A phenylalanine in a loop of the target, an archaeal peptidylprolyl isomerase, lay at the heart of the site, with side chains from every CDR of a 120-residue nanobody gathered around it. All the structures and binding outcomes here came from computational prediction, and none was measured in an experiment.

Target sequence: MPMRIPGRYAHARHILVGSKSEAQAILNEITNARKPLRMFKKMARDYSKCPTAEKKGDLGEFHERQMDPAFSRQVWAQELESCDCFIKTRFGFHLIWVHSRDD

Starting nanobody: QVQLVESGGALVQPGGSLRLSCAASGFISRYAVMSWYRQAPGKEREWVAAIISINGYTSYEDSVKGRFTISRDDARNTVYLQMNSLKPEDTAVYYCARLAHPLFLSYDYWGQGTQVTVSS

In silico complex, binder last:
Amino acid sequence: MPMRIPGRYAHARHILVGSKSEAQAILNEITNARKPLRMFKKMARDYSKCPTAEKKGDLGEFHERQMDPAFSRQVWAQELESCDCFIKTRFGFHLIWVHSRDD
Amino acid sequence: QVQLVESGGALVQPGGSLRLSCAASGFISRYAVMSWYRQAPGKEREWVAAIISINGYTSYEDSVKGRFTISRDDARNTVYLQMNSLKPEDTAVYYCARLAHPLFLSYDYWGQGTQVTVSS
């Protein structure tokens, strides 16, 4: 079995879109939905520009230092099992849903 | 194992155009991100543009938008950077690199670079 690298791990989903207006529209759909996680998964599959769209945005488990720094900072800052913002990277705008993380 | 080889760098006058090529040897997953970086003398390497292979989604650094176009040719296993309206500040060694996912921090393959010089 591969050894676990020291540090913190998380399990999260994400949605990548090309514009702030697209990200805001998707955020509104998620926050207004009766079942936000179900809506997040639908939006990821339908709209995300990343190949993980096929897995409804699921990134699996990842190490805090494996990812873009702005992404990692948000994963360890936001509330679990929710989505109330989006962040910018050089690829565009990301909505994030954190299932679990080491604290 | 993947090797990336850049070509097409040259000396051009301001306002000129160049097309850089990045030929890949070995397997490049259709899910991979291919990027161009550049490094001017005395400066840190900076990102220029990227393309996600499977869907052709592109992203550009602000100073090159409208002047540079990244593209790919799957049949040739090659990524291009078309550079128009070149300026002296575009002078740099240009590198091609491969990233397994847009959110990953570290590129796992880099080319050796090709020199672009924009001067009178």

Residues are numbered sequentially along each chain, without an antibody numbering scheme. That phenylalanine, Phe91, met the binder's Val33, Ala50, Tyr57, Ser59 and Pro102, while the neighbouring target Arg90 was held by framework residues Tyr37 and Trp47. In CDR3, Leu103 sat among the target's His14, Leu59, Phe71 and His94, and the loop's backbone hydrogen-bonded to that of target Gln66 and Asp68. This design served as the current lead at the outset.

The change L105S, in CDR3, was predicted to impair binding severely. Leu105 had paired backbone to backbone with the target's Gln66. Serine can make the same bond, but the variant could not be placed reliably on the target, so the cause remained unclear.

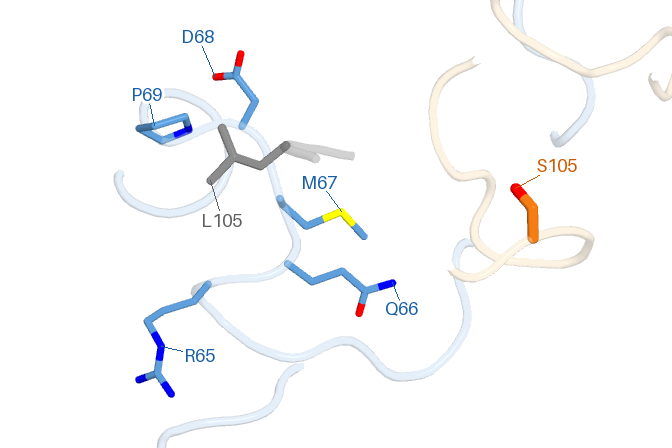
L105S laid onto the earlier pose near target Gln66 and Met67, with the old side chain gray, the new one orange and target residues blue. Only one of the repeated predictions is pictured each time, with dashes for its possible hydrogen bonds; some don't hold up in repeat predictions, and the text doesn't count them.

For L103Q with L105N, the predicted effect was strongly negative. No dependable complex emerged once both leucines became polar amides. Glutamine plausibly suited the pocket around target Leu59 and Phe71 poorly, though the change at binder position 105 may also have contributed.

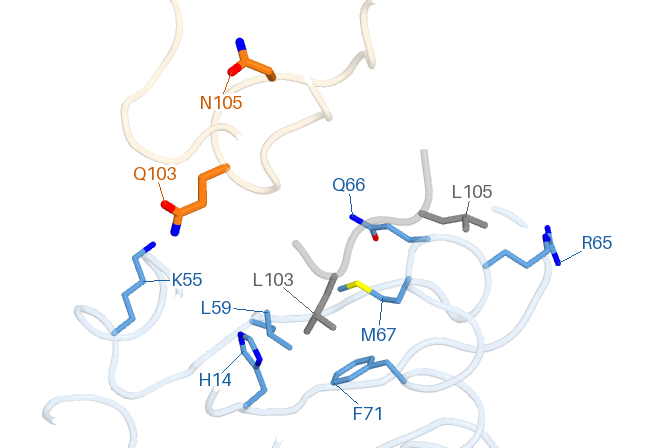
L103Q and L105N laid onto the earlier pose, with target His14, Leu59, Gln66 and Phe71.

Together, I54Q in CDR2 and F104A in CDR3 were predicted to improve binding. Gln54 rested against target Pro51, which isoleucine had only grazed, while Ala104 gave up the phenyl ring's packing on target Gln66 and Met67. Elsewhere, the binder's Arg30 gained a salt bridge to target Glu54, and its Leu99 and His101 reached target Phe91 and Met67, respectively. The loops may have settled more closely, though neither change could be credited alone. Both entered the current lead.

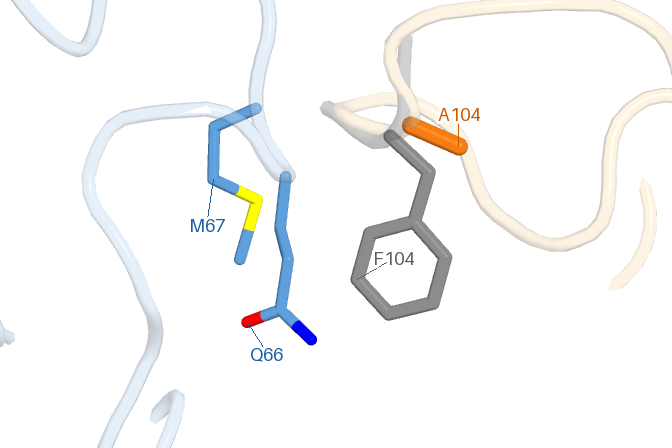
F104A beside target Gln66 and Met67.

Combining A104F with L105Y had a large negative predicted effect. The restored Phe104 again lay against target Gln66 and Met67. Tyr105 kept the backbone bond but packed against target Asp68 and Pro69, where leucine had met Met67 and Pro69. The binder's His101 also lost Met67, suggesting that the added rings displaced part of CDR3.

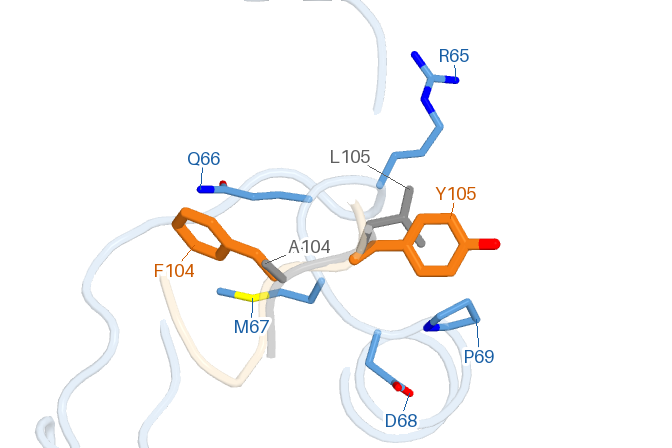
A104F and L105Y along the target stretch from Arg65 to Pro69.

H101R alone was predicted to impair binding greatly. Histidine had leaned on the target's Met67, and the arginine variant had no well-defined binding position. A long, charged side chain was probably a poor substitute for a compact ring against methionine.

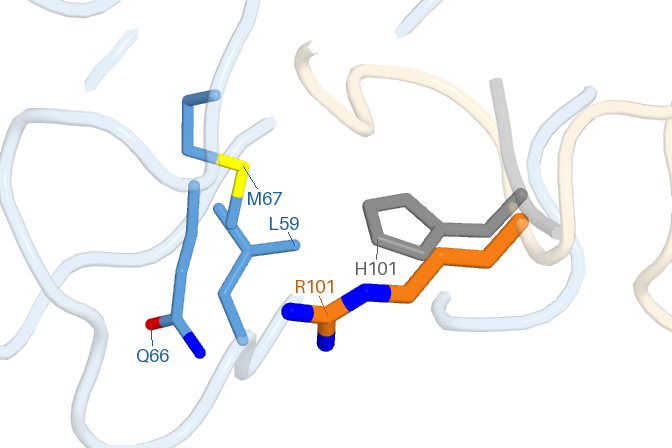
H101R with target Leu59, Gln66 and Met67.

The predicted effect of S59D with L103Y was also sharply negative, leaving no trustworthy pose. Ser59 had touched target Phe91 and hydrogen-bonded to the backbone of Arg90. Aspartate may have brought an unwelcome charge there, or tyrosine may have overfilled the pocket occupied by the binder's Leu103.

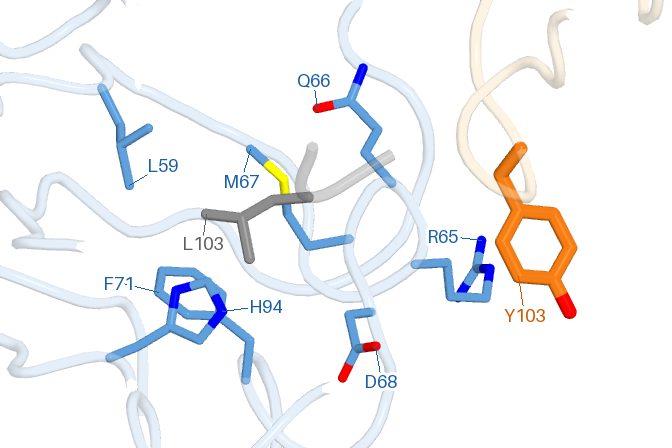
L103Y laid onto the earlier pose, among target Leu59, Met67, Phe71 and His94.

L105S, now made in the presence of Gln54 and Ala104, was predicted to improve binding and was carried forward. Serine lost leucine's contact with target Pro69, but kept Met67 and the backbone bond to Gln66, and added a hydrogen bond to the backbone of Arg65. A small hydroxyl side chain suits such an accessible stretch of main chain. Since the same change had fared badly in the starting design, its value apparently depended on the earlier changes, perhaps the smaller neighbour at binder position 104.

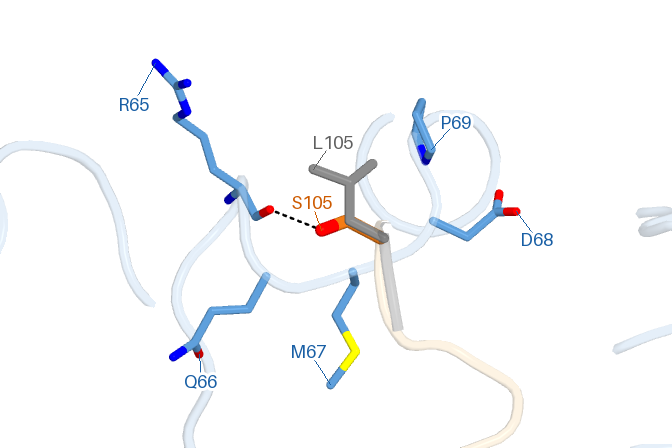
L105S beside target Arg65, Gln66, Met67 and Pro69.

A variant carrying Y57E and L103I was predicted to impair binding heavily, and its placement was uncertain. Glutamate removed a ring that had lain against target Gly18 and Lys49 and bonded through its hydroxyl to the Phe91 backbone. Isoleucine remained hydrophobic, but branches closer to the main chain than leucine and may have fitted the pocket less well.

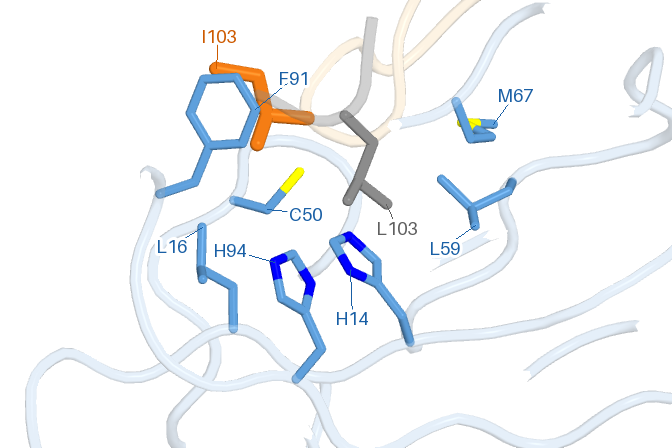
L103I among target His14, Leu16, Leu59 and His94.

Y31W with I52T gave a strongly negative predicted effect. Both original residues had contacted target Pro51. Tryptophan spread onto target Lys49 and Cys50 as well, while threonine only brushed Phe91. Although the binder's Tyr57 and Pro102 gained contacts, its Arg30 salt bridge, Gln54 packing and Asn55 hydrogen bond to the target's Lys49 backbone all disappeared, which probably outweighed the gains.

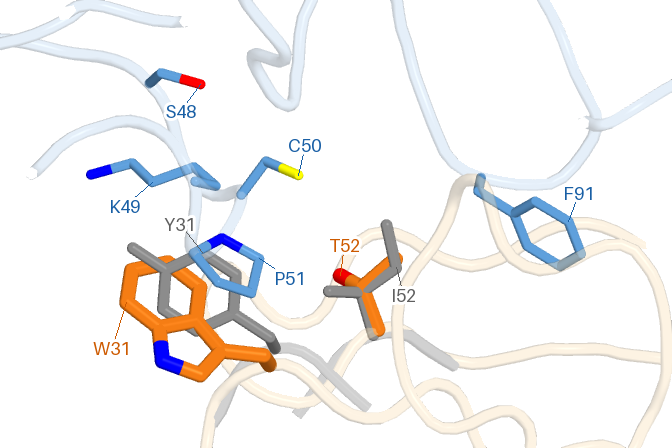
Y31W and I52T near target Lys49, Pro51 and Phe91, with the old binder laid onto the new pose.

Y31M and A104T together were predicted to impair binding by a wide margin. Tyr31 had rested on target Pro51, and Ala104 had skimmed target Gln66, Met67 and Asp68. Branched threonine may have crowded CDR3, but without a credible pose this remained a guess.

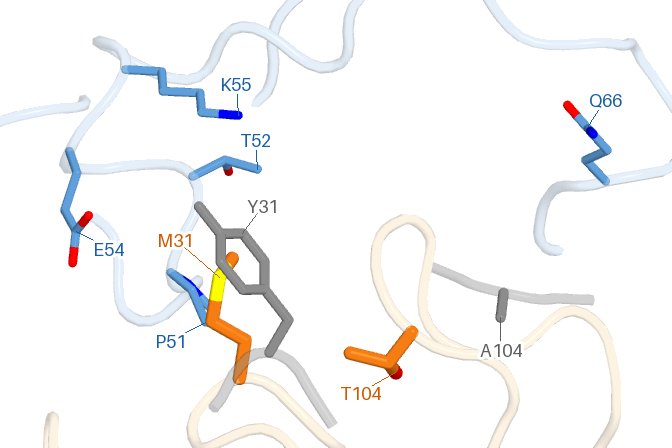
Y31M and A104T laid onto the earlier pose, with target Pro51, Glu54 and Gln66.

For Y31D with S53I, the predicted effect was positive, and both changes joined the current lead. Asp31 scarcely reached target Pro51, binder position 53 made no lasting contact as either serine or isoleucine, and Leu103 lost touch with target His94. The contacts did not explain the gain.

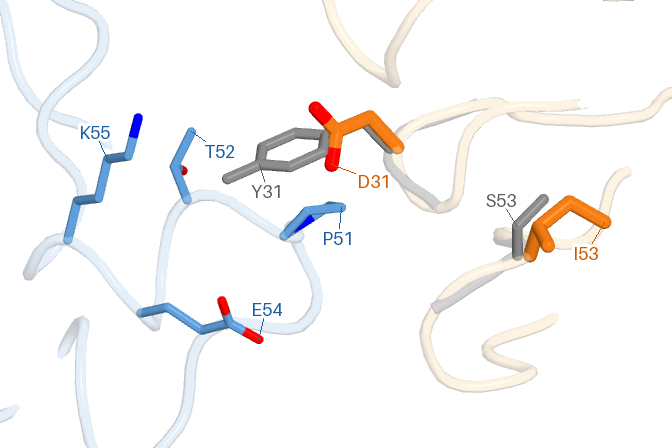
Y31D and S53I with target Pro51, Thr52, Glu54 and Lys55.

Pairing Q54A with Y57F was predicted to impair binding. Packing survived at both positions, but Gln54's hydrogen bond to target Glu54 and Tyr57's to the target's Phe91 backbone were gone. Losing those polar groups was the likely cost, though their shares could not be separated.

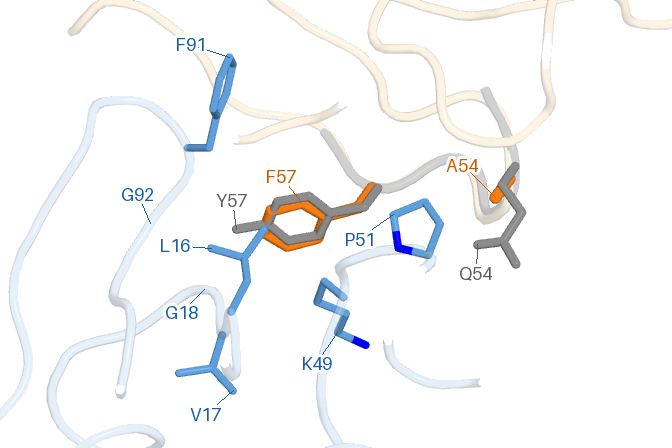
Q54A and Y57F with target Gly18, Lys49, Pro51 and Phe91.

D31L with P102I had a negative predicted effect. Leu31 restored packing on target Pro51, while Ile102 met target Leu16, Cys50 and Phe91 in place of proline's Cys50 and Pro51. The added hydrophobic contact did not pay, perhaps because aspartate suited the edge of the interface or proline helped shape CDR3.

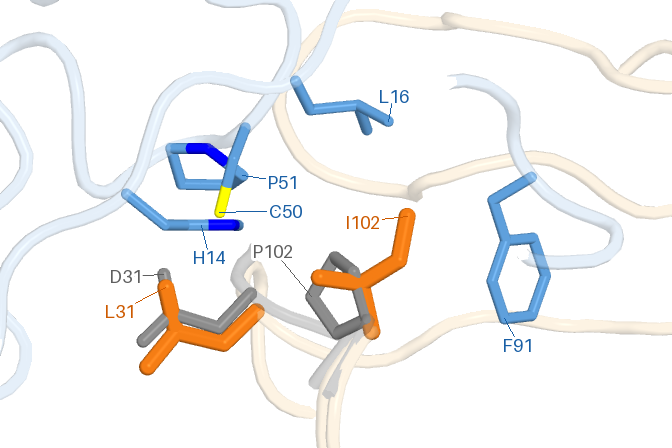
D31L and P102I with target Leu16, Cys50, Pro51 and Phe91.

On its own, L99W was predicted to impair binding severely. Leucine had contacted target Phe91; tryptophan reached Arg90 too, and the binder's Tyr57 and Pro102 gained packing on Phe91. These contacts offered no clear reason for the loss, although the bulky indole may have strained the fit.

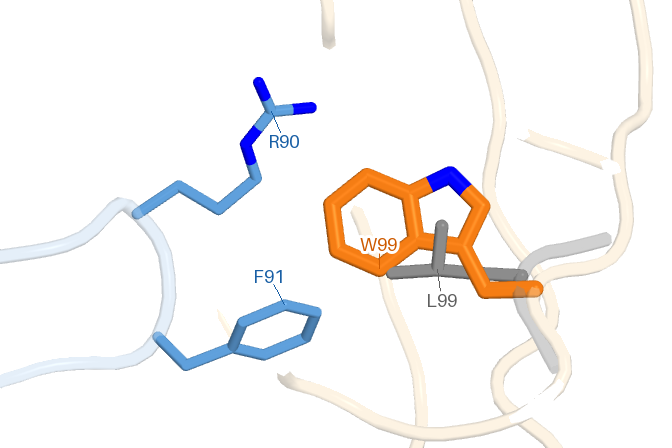
L99W against target Arg90 and Phe91.

The predicted effect of I52L with L103W was heavily negative, and no convincing complex was obtained. Ile52 had lain against target Pro51, and Leu103 against target His14, Leu59 and Phe71. Tryptophan was plausibly too large for that pocket, but it was not tested separately.

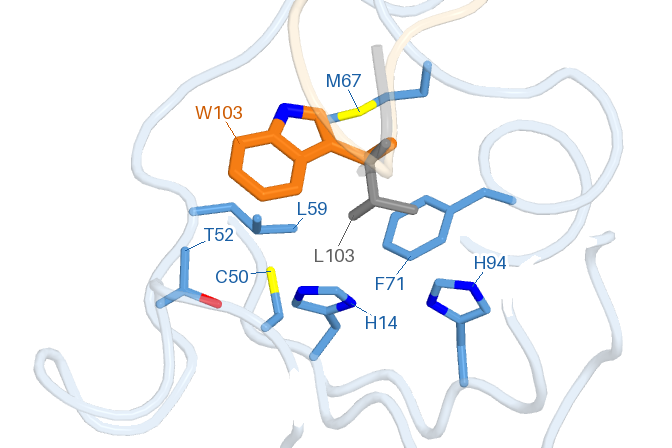
L103W among target His14, Leu59, Phe71 and His94.

Y57F combined with P102I was predicted to impair binding. Both new side chains reached target Leu16, and Ile102 traded target Pro51 for Phe91, but Phe57 could not hydrogen-bond to the Phe91 backbone. Its recurrence in a poorer variant suggested that the tyrosine hydroxyl mattered.

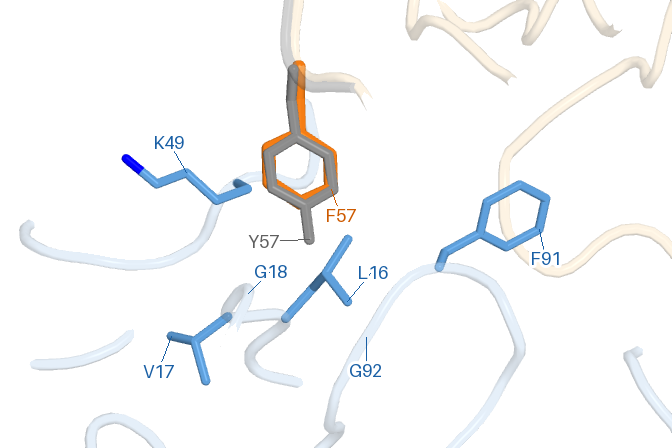
Y57F near target Leu16, Gly18, Lys49 and Phe91.

With Q54M and L99I, the predicted effect was large and negative. Methionine lay against target Pro51 and Glu54 without glutamine's hydrogen bond, and Ile99 lost leucine's hold on target Phe91. Either loss could have been responsible.

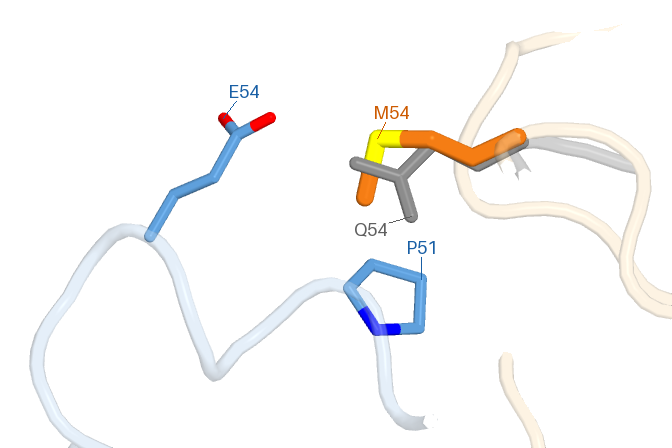
Q54M beside target Pro51 and Glu54.

V33A with P102I left predicted binding essentially unchanged, and the current lead was kept. Alanine still touched target Phe91, as valine had, and Ile102 again exchanged target Pro51 for Phe91. The smaller residue at binder position 33 may have made room for isoleucine, or P102I may have cost little in the earlier pairs too.

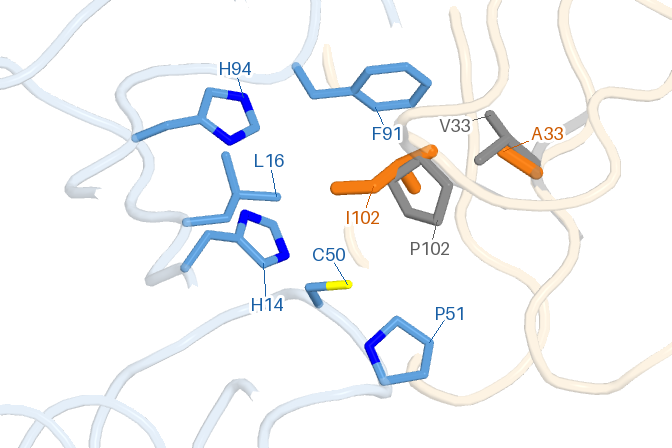
V33A and P102I with target Leu16, Cys50, Pro51 and Phe91.

A104S with S105E was predicted to impair binding greatly. Ser104 touched the target as lightly as alanine had. Glu105 kept the backbone pairing with target Gln66 but lost serine's bond to the Arg65 backbone, and the binder's His101 came away from target Met67. Those losses suggested that this part of CDR3 had little tolerance for the larger side chains.

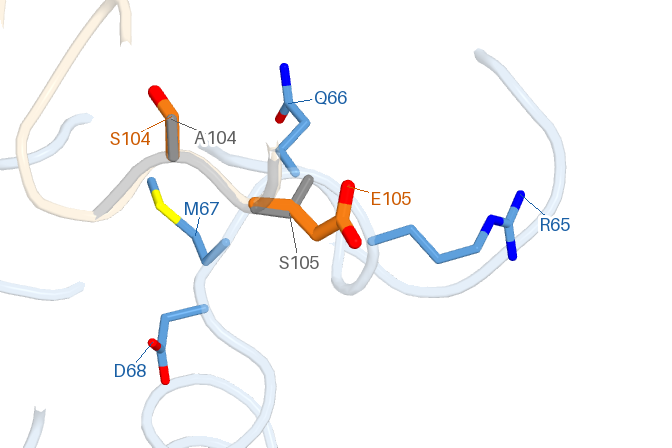
A104S and S105E along target Arg65, Gln66, Met67 and Asp68.

The best design overall carried Y31D, S53I, I54Q, F104A and L105S. Their combined predicted effect relative to the start was strongly positive, and the interface was modelled with confidence.

Final nanobody: QVQLVESGGALVQPGGSLRLSCAASGFISRDAVMSWYRQAPGKEREWVAAIIIQNGYTSYEDSVKGRFTISRDDARNTVYLQMNSLKPEDTAVYYCARLAHPLASSYDYWGQGTQVTVSS

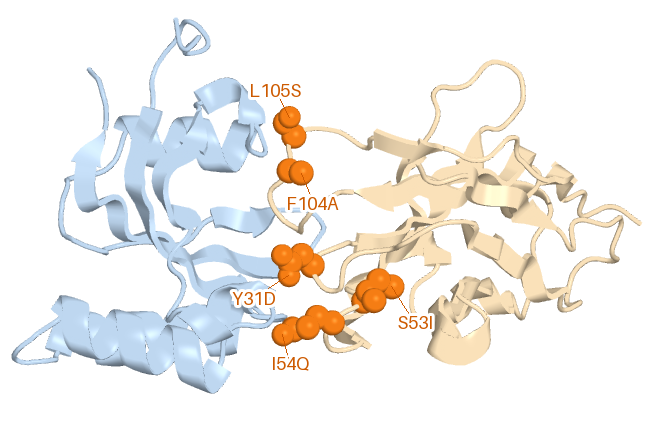
The whole final complex, with the target pale blue, the binder pale orange and the side chains that differ from the start as orange spheres.

The predictions favored a binder that surrounded target Phe91 with small and medium side chains, namely Val33, Ala50, Ser59 and Leu99, while its Tyr37 and Trp47 held target Arg90. Around target Lys49, Pro51 and Glu54, they favored packing from the binder's Ile52 and Pro102, supported by polar bonds from its Arg30, Gln54 and Asn55. Binder position 57 did best as tyrosine, offering both a ring and a hydroxyl, whereas position 31 did not need an aromatic residue.

In CDR3, the preferred arrangement put Leu103 in the pocket of target His14, Leu59 and Phe71, His101 against target Met67, and small residues at 104 and 105, where the loop ran along the target's backbone. Ser105 helped only once Gln54 and Ala104 were present. The predictions argued against tryptophan at 99, arginine at 101, renewed bulk at 104 and 105, and removing the hydrogen bonds at 54 and 57. Every variant that replaced Leu103 also lost its reliable pose, although each carried a second change. Extra hydrophobic contact was by itself a poor guide to predicted binding.